The antibody Fv in this study covered a surface made of a loop near the target's N-terminus and the helices beside it, with hydrophobic and polar side chains mixed across the patch. The target was the probable Fe(2+)-trafficking protein of Francisella tularensis subsp. holarctica. Every structure and binding outcome here came from a prediction model, and none was measured in an assay.

Target sequence: MTKVFCKKYHQELDAIPFQPLPGELGKKIHNEISNKAWQAWLAHQTILINEYRLNLIEPKAKEFLKEEMYKFLFEGKEEKPEQFSEI

Starting Fv: VH: QVQLVQSGAEVKKPGSSVKVSCKASGGSISRFFISWVRQAPGQGLEWMGWILPSQGATNYAQKFQGRVIITADESSNTAYMELNSLKSEDTAVYYCAKTEVSDDESFLGYQSFILDIWGQGTMVTVSS VL: DIVLTQTPLSLPVSLGDQASISCRSSQSYPPGSPFREVHWYLQKPGQSPKLLIYKISDRFSGVPDRFSGSGSGTDFTLKISRVEAEDLGVYFCSQTDVDYTITFGAGTKLELK

Structure prediction before any mutation:
């Protein structure tokens, strides 16, 4: 199992199994974000899509989700992961 | 073009293990995912897991986590599925299948997989 | 986990009939989401499954145009405009979950009356 030092959880954890998005952002996520953090984001993204009834055909919805993704994964004000819970 | 040929039928006792091979020709297993899917007699299809040999990555269905090990040997162009602690309910035909993303583009990190080429299947019978 | 419910479980037909097979997903995803895509497989008697339809409506290579797929939301349908003997067998739908796992429906057996 490949390990990465996860920037969200500040510890060495299992990597995402394969590059999850194309391009430079996808490479950054693959290199810097654990699979645990990535799965937490996908779960949160699904909640956001359903709660706000986002239409993913619309570019503004995708832009919003990309901004939320970056904040969720990389914004440095996150605490240790044990205080976070999902539905 | 790609073809998958599996190892022959096996008869096993409860508590033992089985390792089924899946040899690819017409393409390298390093270029795609390989899934394992089983089908008990008269039953539907049950996905067990996949491997991406180029990245050494595996993913398992929760039901099989801890009992199944999927591996690949790129030098022999062969994938393997090992199922441990066999029970009579593990009696099934086991298929390997070439697995691809259904579209070339990732979409917000979500993926959809297709199993476009299947092996001939391997009957594993578990009886005392 | 996704549950795919296929109806009917058995579909008796005469050759030349239209046939319609339903697959309902336990999870609803917004339009444009790729993980709500449904794929269809046919397993003929004594054979391995074969990919038939992917991405809801795209026919795989070599699949005749009498097969069509449609659907949205949680409801997906496979139609055969005129059943031929080679179409008999069990049809499975499948879907990928957000954790990159794959689920199959229980199957629909297309058989002669």
């Amino acid at each position: 199992m490949t390990k990465v030092f996860c920037k969200k959880y500040h510890q060495e954890l299992d990597a995402i199994p394969f590059q999850p998005l194309p391009g430079e952002l996808g490479k950054k996520i693959h290199n810097e974000i654990s699979n645990k953090a990535w799965q937490a984001w996908l779960a949160h993204q699904t909640i956001l899509i359903n709660e706000y009834r986002l239409n993913l055909i619309e570019p503004k919805a995708k832009e919003f989700l990309k901004e939320e993704m970056y904040k969720f994964l990389f914004e440095g004000k996150e605490e240790k992961p044990e205080q976070f819970s999902e539905i | 073009q790609v073809q998958l040929v599996q190892s022959g039928a096996e008869v096993k006792k409860p508590g033992s293990s089985v390792k089924v091979s899946c040899k690819a020709s017409g393409g390298s297993i390093s270029r795609f995912f390989i899934s394992w899917v089983r089908q008990a007699p008269g039953q539907g299809l049950e996905w067990m897991g996949w491997i991406l040999p180029s990245q050494g990555a595996t993913n398992y269905a929760q039901k099989f986590q801890g009992r199944v090990i999927i591996t690949a040997d790129e030098s022999s162009n062969t994938a393997y599925m090992e199922l441990n602690s066999l029970k009579s309910e593990d009696t099934a035909v086991y298929y390997c299948a070439k697995t691809e993303v259904s579209d070339d583009e990732s979409f917000l990190g979500y993926q959809s997989f297709i199993l476009d080429i299947w092996g001939q299947g391997t009957m594993v019978t578990v009886s005392s | 986990d996704i549950v795919l419910t296929q109806t009917p479980l058995s579909l008796p037909v005469s050759l030349g009939d239209q046939a319609s097979i339903s697959c309902r997903s336990s999870q609803s995803y917004p339009p444009g989401s790729p993980f709500r895509e449904v794929h269809w497989y046919l397993q003929k008697p004594g054979q391995s499954p074969k990919l038939l339809i992917y991405k809801i409506s795209d026919r795989f290579s070599g699949v005749p145009d009498r097969f069509s797929g449609s659907g949205s939301g949680t409801d997906f349908t496979l139609k055969i405009s005129r059943v031929e003997a080679e179409d008999l067998g069990v049809y499975f739908c499948s879907q990928t979950d957000v954790d990159y796992t794959i689920t199959f429906g229980a199957g629909t057996k297309l058989e002669l009356k």

HC and LC mark the antibody's heavy and light chains, numbered sequentially along each chain rather than by an antibody scheme. Each candidate was built from the current lead, the best design up to that point, and compared with it.

## Candidate 1: HC 33

With F to H at position 33 in HC CDR1, the candidate was predicted to be a weaker binder than the current lead, the starting Fv. HC F33 had rested against target F18, whereas the histidine variant could not be placed reliably. Histidine keeps a ring but is smaller and more polar, which may have made it a poorer partner for phenylalanine.

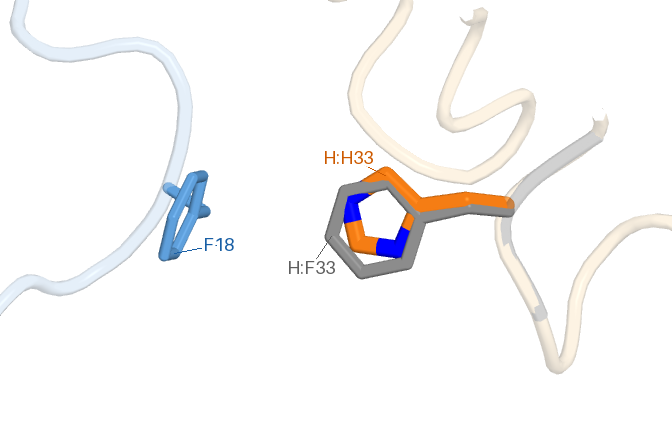
HC F to H at position 33 near target F18, overlaid on the lead's pose, with the old side chain gray, the new one orange and target residues blue. Only one of the repeated predictions is pictured each time, with dashes for its possible hydrogen bonds; the description keeps to bonds found in a majority of the models.

## Candidate 2: HC 33 and 110, LC 100

Our model estimated that HC F to G at position 33, HC Y to D at position 110 and LC Y to R at position 100 together diminished binding. HC Y110 had touched target L42 and hydrogen-bonded to target T46, while LC Y100 had touched target F18 and hydrogen-bonded to target W38. Three aromatic contacts were exchanged at once and no dependable pose emerged, so the blame could not be divided.

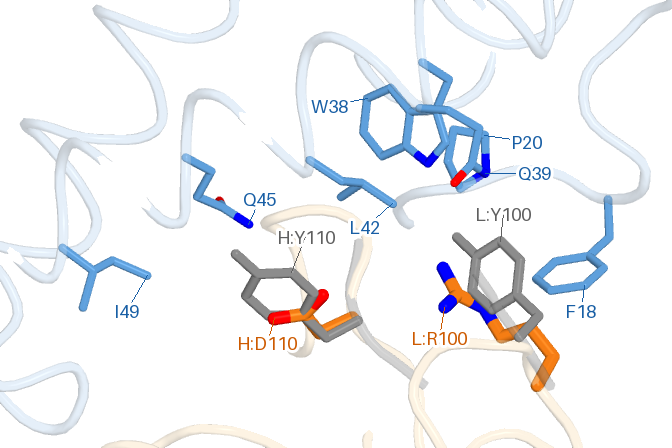
LC Y to R at position 100 and HC Y to D at position 110, with target F18, W38 and L42.

## Candidate 3: HC 55

The takeaway for Q to L at position 55 in HC CDR2 was that predicted binding deteriorated. The glutamine had lain against target F18. Leucine might seem a natural neighbor for that ring, yet the model found no convincing arrangement for it. The amide may have mattered, although the starting contacts did not show why.

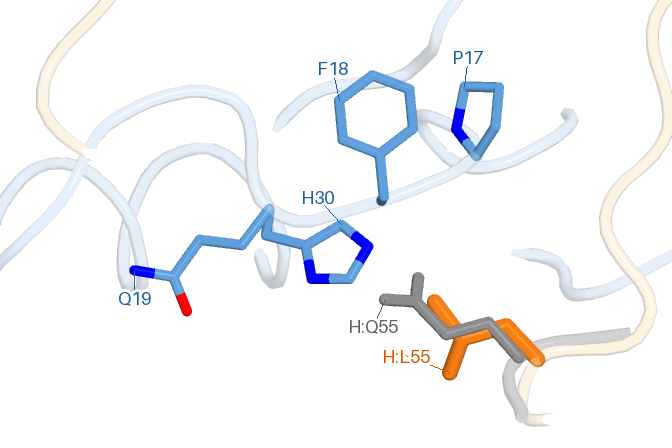
HC Q to L at position 55, overlaid on the lead's pose, with target P17, F18 and Q19.

## Candidate 4: HC 33, LC 99 and 100

Carrying HC F to D at position 33, LC D to T at position 99 and LC Y to V at position 100, the modelled complex appeared less stable than the current lead's. LC D99 had only grazed target Q39, but the other two positions had held rings against target F18. The pose was uncertain, and losing those rings was a plausible cause.

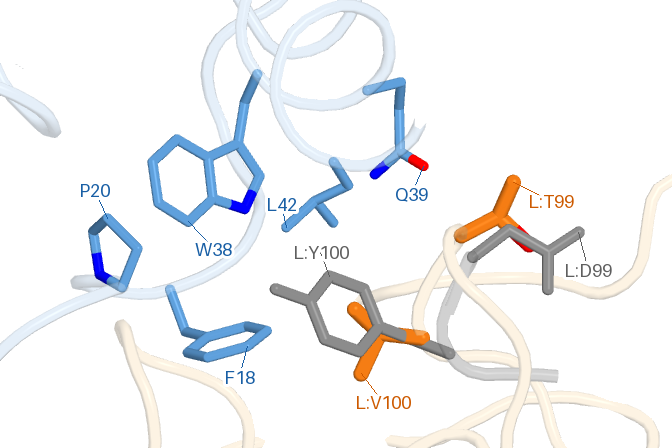
LC Y to V at position 100 and D to T at position 99, with target F18, W38 and Q39.

## Candidate 5: HC 106, LC 32 and 100

The candidate with HC S to T at position 106, LC G to S at position 32 and LC Y to R at position 100 was predicted to bind more weakly than the current lead. HC S106 had brushed target P20, L21 and P22, and LC G32 had made no lasting contact. With no trustworthy pose to inspect, suspicion fell on the arginine, which replaced a well-engaged ring with a flexible, charged chain.

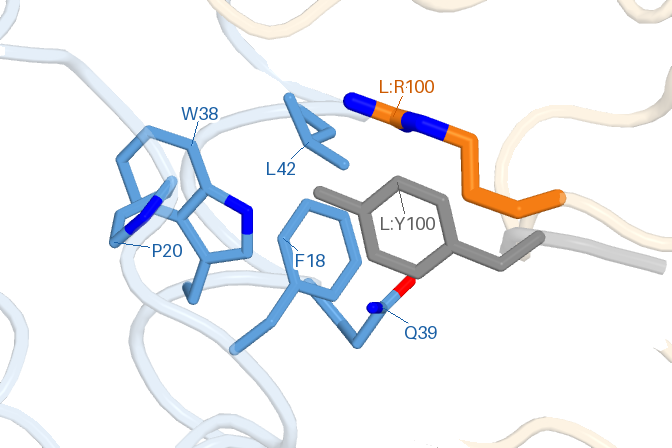
LC Y to R at position 100, with target F18, W38 and Q39.

## Candidate 6: HC 55

Our model estimated that HC Q to W at position 55 reduced binding. Like leucine, tryptophan left the model unsure how the Fv sat. Two hydrophobic replacements of different sizes had now fared poorly, suggesting that a residue beside target F18 did not necessarily benefit from being greasier.

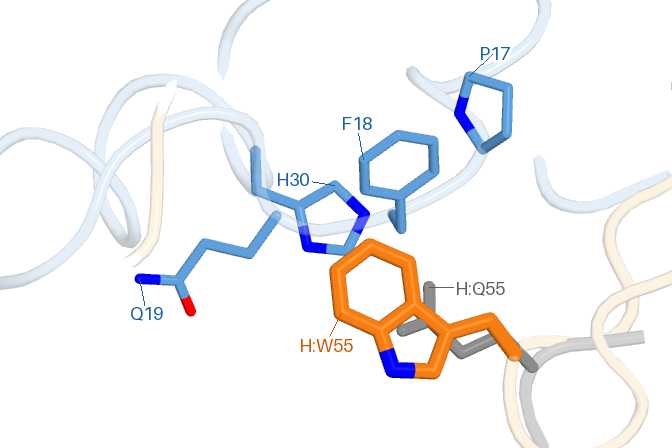
HC Q to W at position 55, overlaid on the lead's pose, with target P17, F18 and Q19.

## Candidate 7: LC 98

For V to Q at position 98 in LC CDR3, predicted binding improved greatly. Valine had made only glancing contact with target Q39 and L42. Glutamine lay against target Q39, and its backbone hydrogen-bonded to target N35 and Q39. The pose also shifted, bringing HC L52 and A57 against target F18 and HC Q55 against target Q19.

A longer, polar side chain probably suited this amide-rich stretch of helix, but the benefit may have come as much from reseating the whole Fv. This candidate became the current lead, and later contacts were compared with its pose.

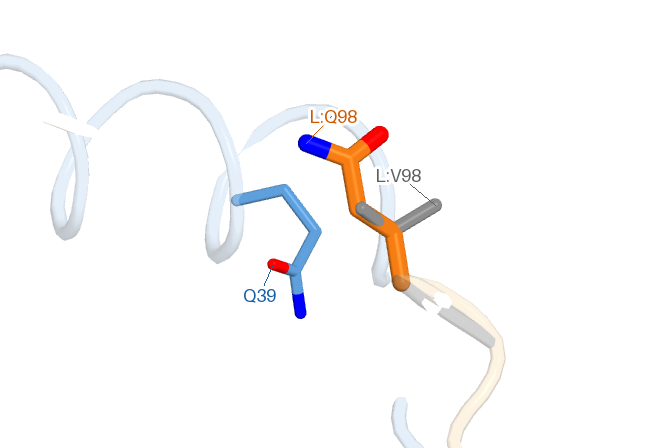
LC V to Q at position 98 near target Q39, with the earlier binder overlaid on the candidate's pose.

## Candidate 8: LC 100

With LC Y to G at position 100, the modelled complex appeared far less stable than the current lead's. The tyrosine had pressed against target P17 and F18 while hydrogen-bonding to target W38 and Q39, linking loop and helix. Glycine has no side chain for either job, which probably explained why no reliable pose was found.

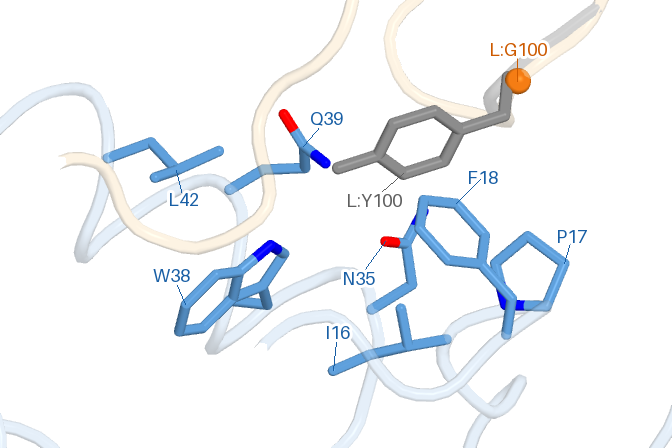
LC Y to G at position 100, overlaid on the lead's pose, with target P17, F18, W38 and Q39.

## Candidate 9: HC 108 and 110, LC 99

Combining HC L to R at position 108, HC Y to F at position 110 and LC D to L at position 99 gave a predicted weaker binder. HC R108 kept the backbone hydrogen bond to target Q45, but lay along that residue instead of reaching target L65 and K66. HC F110 touched target F18 just as tyrosine had, and LC L99 lost a faint contact with target P17 and N35. Nearby, LC Y100 gave up its hydrogen bond to target W38 and gained one to target N35. Either the lost leucine packing or this rearrangement could have been costly.

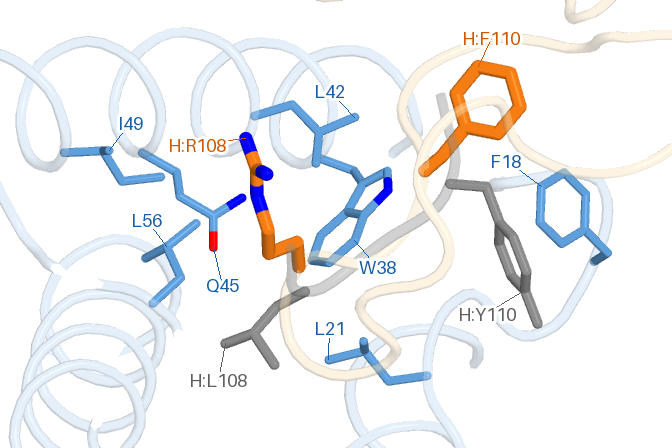
HC L to R at position 108 and Y to F at position 110, with target F18, Q45 and L56.

## Candidate 10: HC 106 and 109, LC 32

Our model estimated that HC S to L at position 106, HC G to M at position 109 and LC G to V at position 32 left binding about the same. HC L106 met target L56 as serine had, while HC M109 settled against target L21 and W38, which glycine had only skimmed. HC N59 also reached target P17.

However, LC V32 traded a backbone hydrogen bond to target T46 for packing, HC L108 lost its bond to target Q45, and LC P34 left target L42. Gains and losses seemed to cancel, and the mutations were not kept.

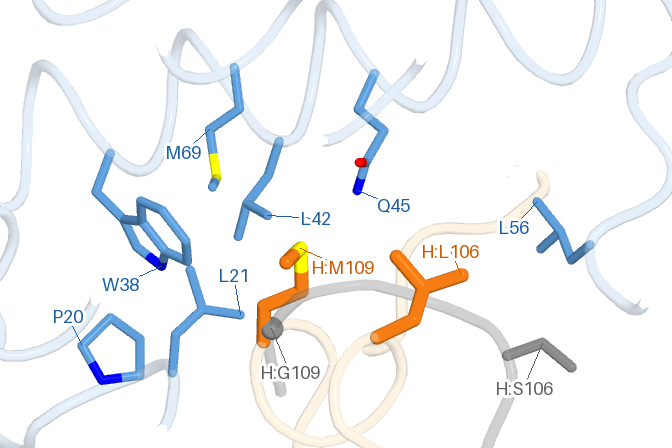
HC G to M at position 109 and S to L at position 106, with target L21, W38 and L56.

## Candidate 11: HC 52

The takeaway for L to N at position 52 in HC CDR2 was a sharp decline in predicted binding. Leucine had lain against target F18, whereas asparagine hydrogen-bonded to the backbone of target P17. The pose moved, separating HC W50 from target F18 and HC Q55 from target Q19, including its hydrogen bond to that residue's backbone. HC V101, L108 and Y110 gained packing on target F18, Q45 and L42, respectively. Neither this nor the new hydrogen bond apparently made up for disturbing the hydrophobic cover that CDR2 gave the ring.

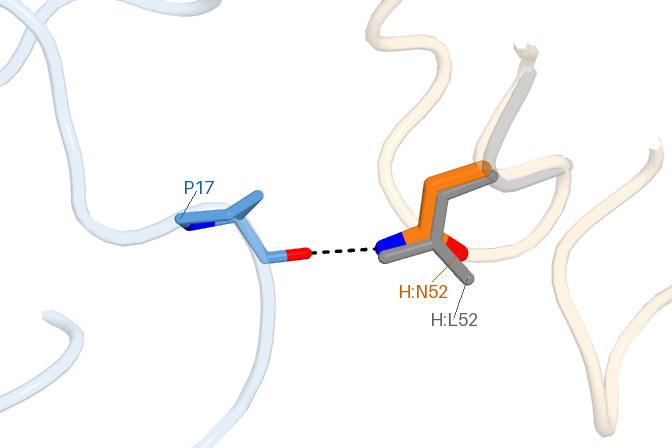
HC L to N at position 52 near target P17, with the earlier binder overlaid on the candidate's pose.

## Candidate 12: HC 33, LC 34 and 100

Carrying HC F to W at position 33, LC P to V at position 34 and LC Y to G at position 100, the predicted complex appeared much less stable than the current lead's. HC F33 had touched target F18 and LC P34 had touched target L42, but the variant's contacts were too uncertain to read. The glycine alone had already caused a large predicted loss, so little could be learned about the other two mutations.

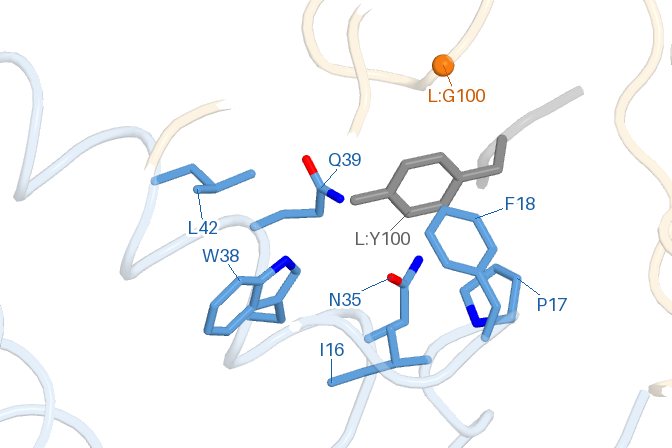
LC Y to G at position 100, with target P17, F18, W38 and Q39.

## Candidate 13: HC 101 and 111, LC 33

With HC V to I at position 101, HC Q to F at position 111 and LC S to T at position 33, the candidate was predicted to be a stronger binder than the current lead. HC Q111 had no stable contact in the lead, but phenylalanine reached target F18. HC 101 stayed clear of the target, LC 33 lost a light touch on target A43, and LC P34 left target L42. Meanwhile, HC Y110 gained packing on target L42 and hydrogen bonds to that residue's backbone and to target Q45.

The added ring was an appealing explanation, but no variant isolated it. All three mutations joined LC Q98 in the new current lead.

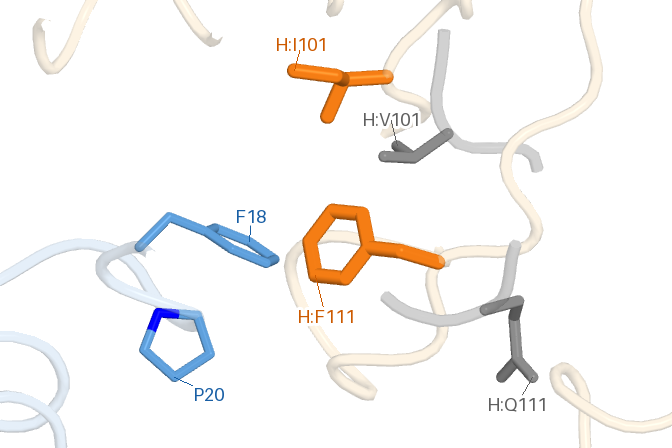
HC Q to F at position 111 and V to I at position 101, with target F18 and P20.

## Candidate 14: LC 100

Our model estimated that LC Y to I at position 100 diminished binding severely. Isoleucine still touched target F18, but lost the contact with target P17 and the hydrogen bonds to target W38 and Q39. LC Q98 also stopped packing against target Q39. Hydrophobic bulk alone seemed insufficient, as the site probably needed tyrosine's reach and hydroxyl too.

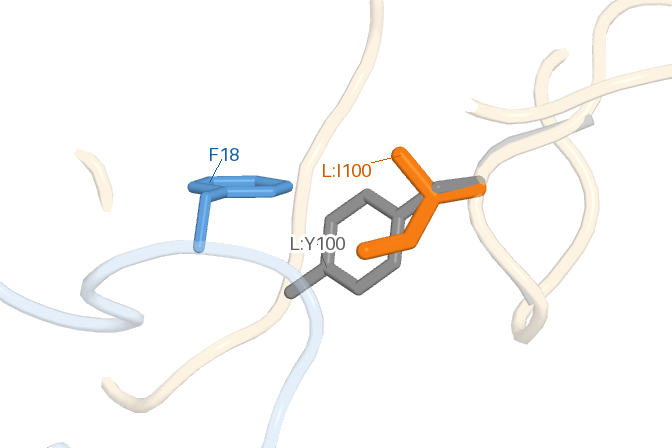
LC Y to I at position 100 near target F18, with the earlier binder overlaid on the candidate's pose.

## Candidate 15: HC 108 and 111, LC 99

For HC L to V at position 108, HC F to G at position 111 and LC D to I at position 99, predicted binding deteriorated steeply. HC G111 no longer reached target F18. HC V108 kept target L56 and added target I49, but lost the backbone hydrogen bond to target Q45, while LC 99 remained marginal. HC Y110 lost its bonds to target Q45 and the target L42 backbone. HC F107 moved from target K62 to L21 and M69, and HC Q55 met target F18. The disruption seemed to spread along HC CDR3, though no single mutation could be held responsible.

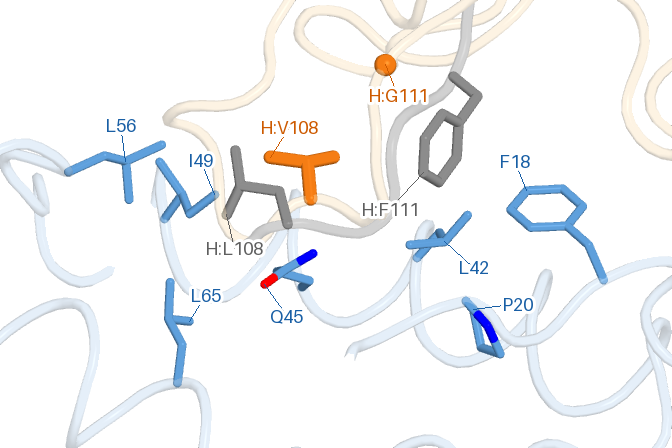
HC L to V at position 108 and F to G at position 111, with target F18, Q45, I49 and L56.

## Candidate 16: HC 33, 106 and 110

With HC F to T at position 33, S to N at position 106 and Y to K at position 110, the modelled complex appeared less stable than the current lead's. HC T33 fell out of contact with target F18, and HC 106 stayed peripheral. HC K110 retained hydrogen bonds to target Q45 and T46, but lost tyrosine's packing on target L42 and Q45 and its bonds to the target backbone. LC G32 gained a backbone hydrogen bond to target T46, which apparently did not compensate for two missing rings.

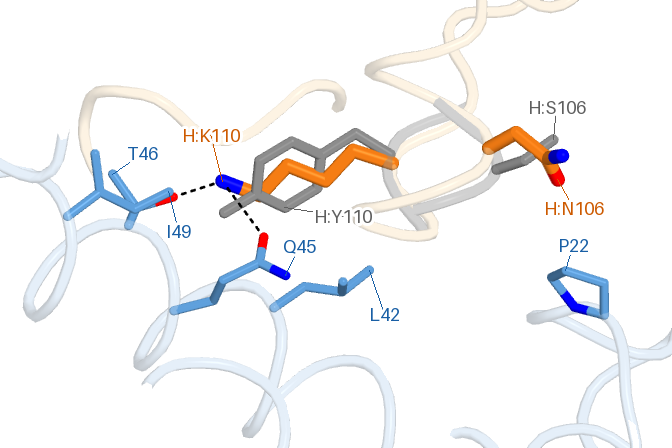
HC Y to K at position 110 and S to N at position 106, with target P22, L42, Q45 and T46.

## What the predictions favored

Candidate 13 was the best design overall, with a confidently modelled interface and far better predicted binding than the starting Fv. It carried LC V to Q at position 98, LC S to T at position 33, HC V to I at position 101 and HC Q to F at position 111.

Final Fv: VH: QVQLVQSGAEVKKPGSSVKVSCKASGGSISRFFISWVRQAPGQGLEWMGWILPSQGATNYAQKFQGRVIITADESSNTAYMELNSLKSEDTAVYYCAKTEISDDESFLGYFSFILDIWGQGTMVTVSS VL: DIVLTQTPLSLPVSLGDQASISCRSSQSYPPGTPFREVHWYLQKPGQSPKLLIYKISDRFSGVPDRFSGSGSGTDFTLKISRVEAEDLGVYFCSQTDQDYTITFGAGTKLELK

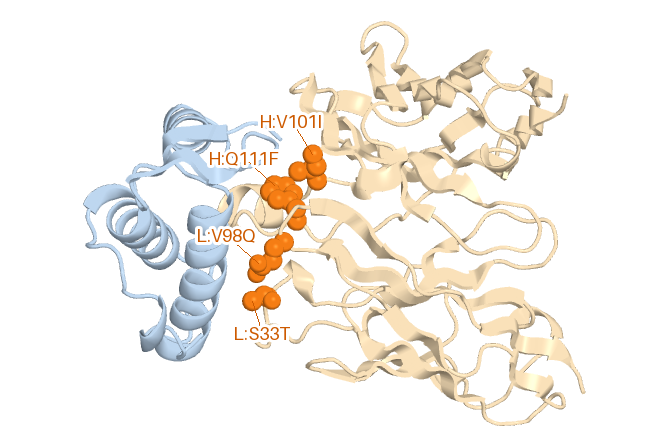
The final complex, with the target pale blue, the binder pale orange and side chains that differ from the start as orange spheres.

The predictions favored enclosing target F18 with aromatic and aliphatic side chains, supplied by HC F33, W50, L52, A57 and F111 and by LC Y100. Next to this cluster they preferred glutamine at HC 55, which hydrogen-bonded to the backbone of target Q19.

Along the helix, they favored residues that both packed and hydrogen-bonded. LC Q98 engaged target N35 and Q39, LC Y100 bonded to target W38 and Q39, and HC Y110 engaged target L42, Q45 and T46. Further hydrophobic contact came from LC F35 against target Q39 and L42, HC L108 against target L56, and HC F107 against target K62 and K66.

The clearest changes to avoid, each tested alone, were glycine or isoleucine at LC 100, asparagine at HC 52, histidine at HC 33, and leucine or tryptophan at HC 55. Replacing HC L108, Y110 or F111 also accompanied weaker predicted binding, but only in combinations, so those cautions were less certain.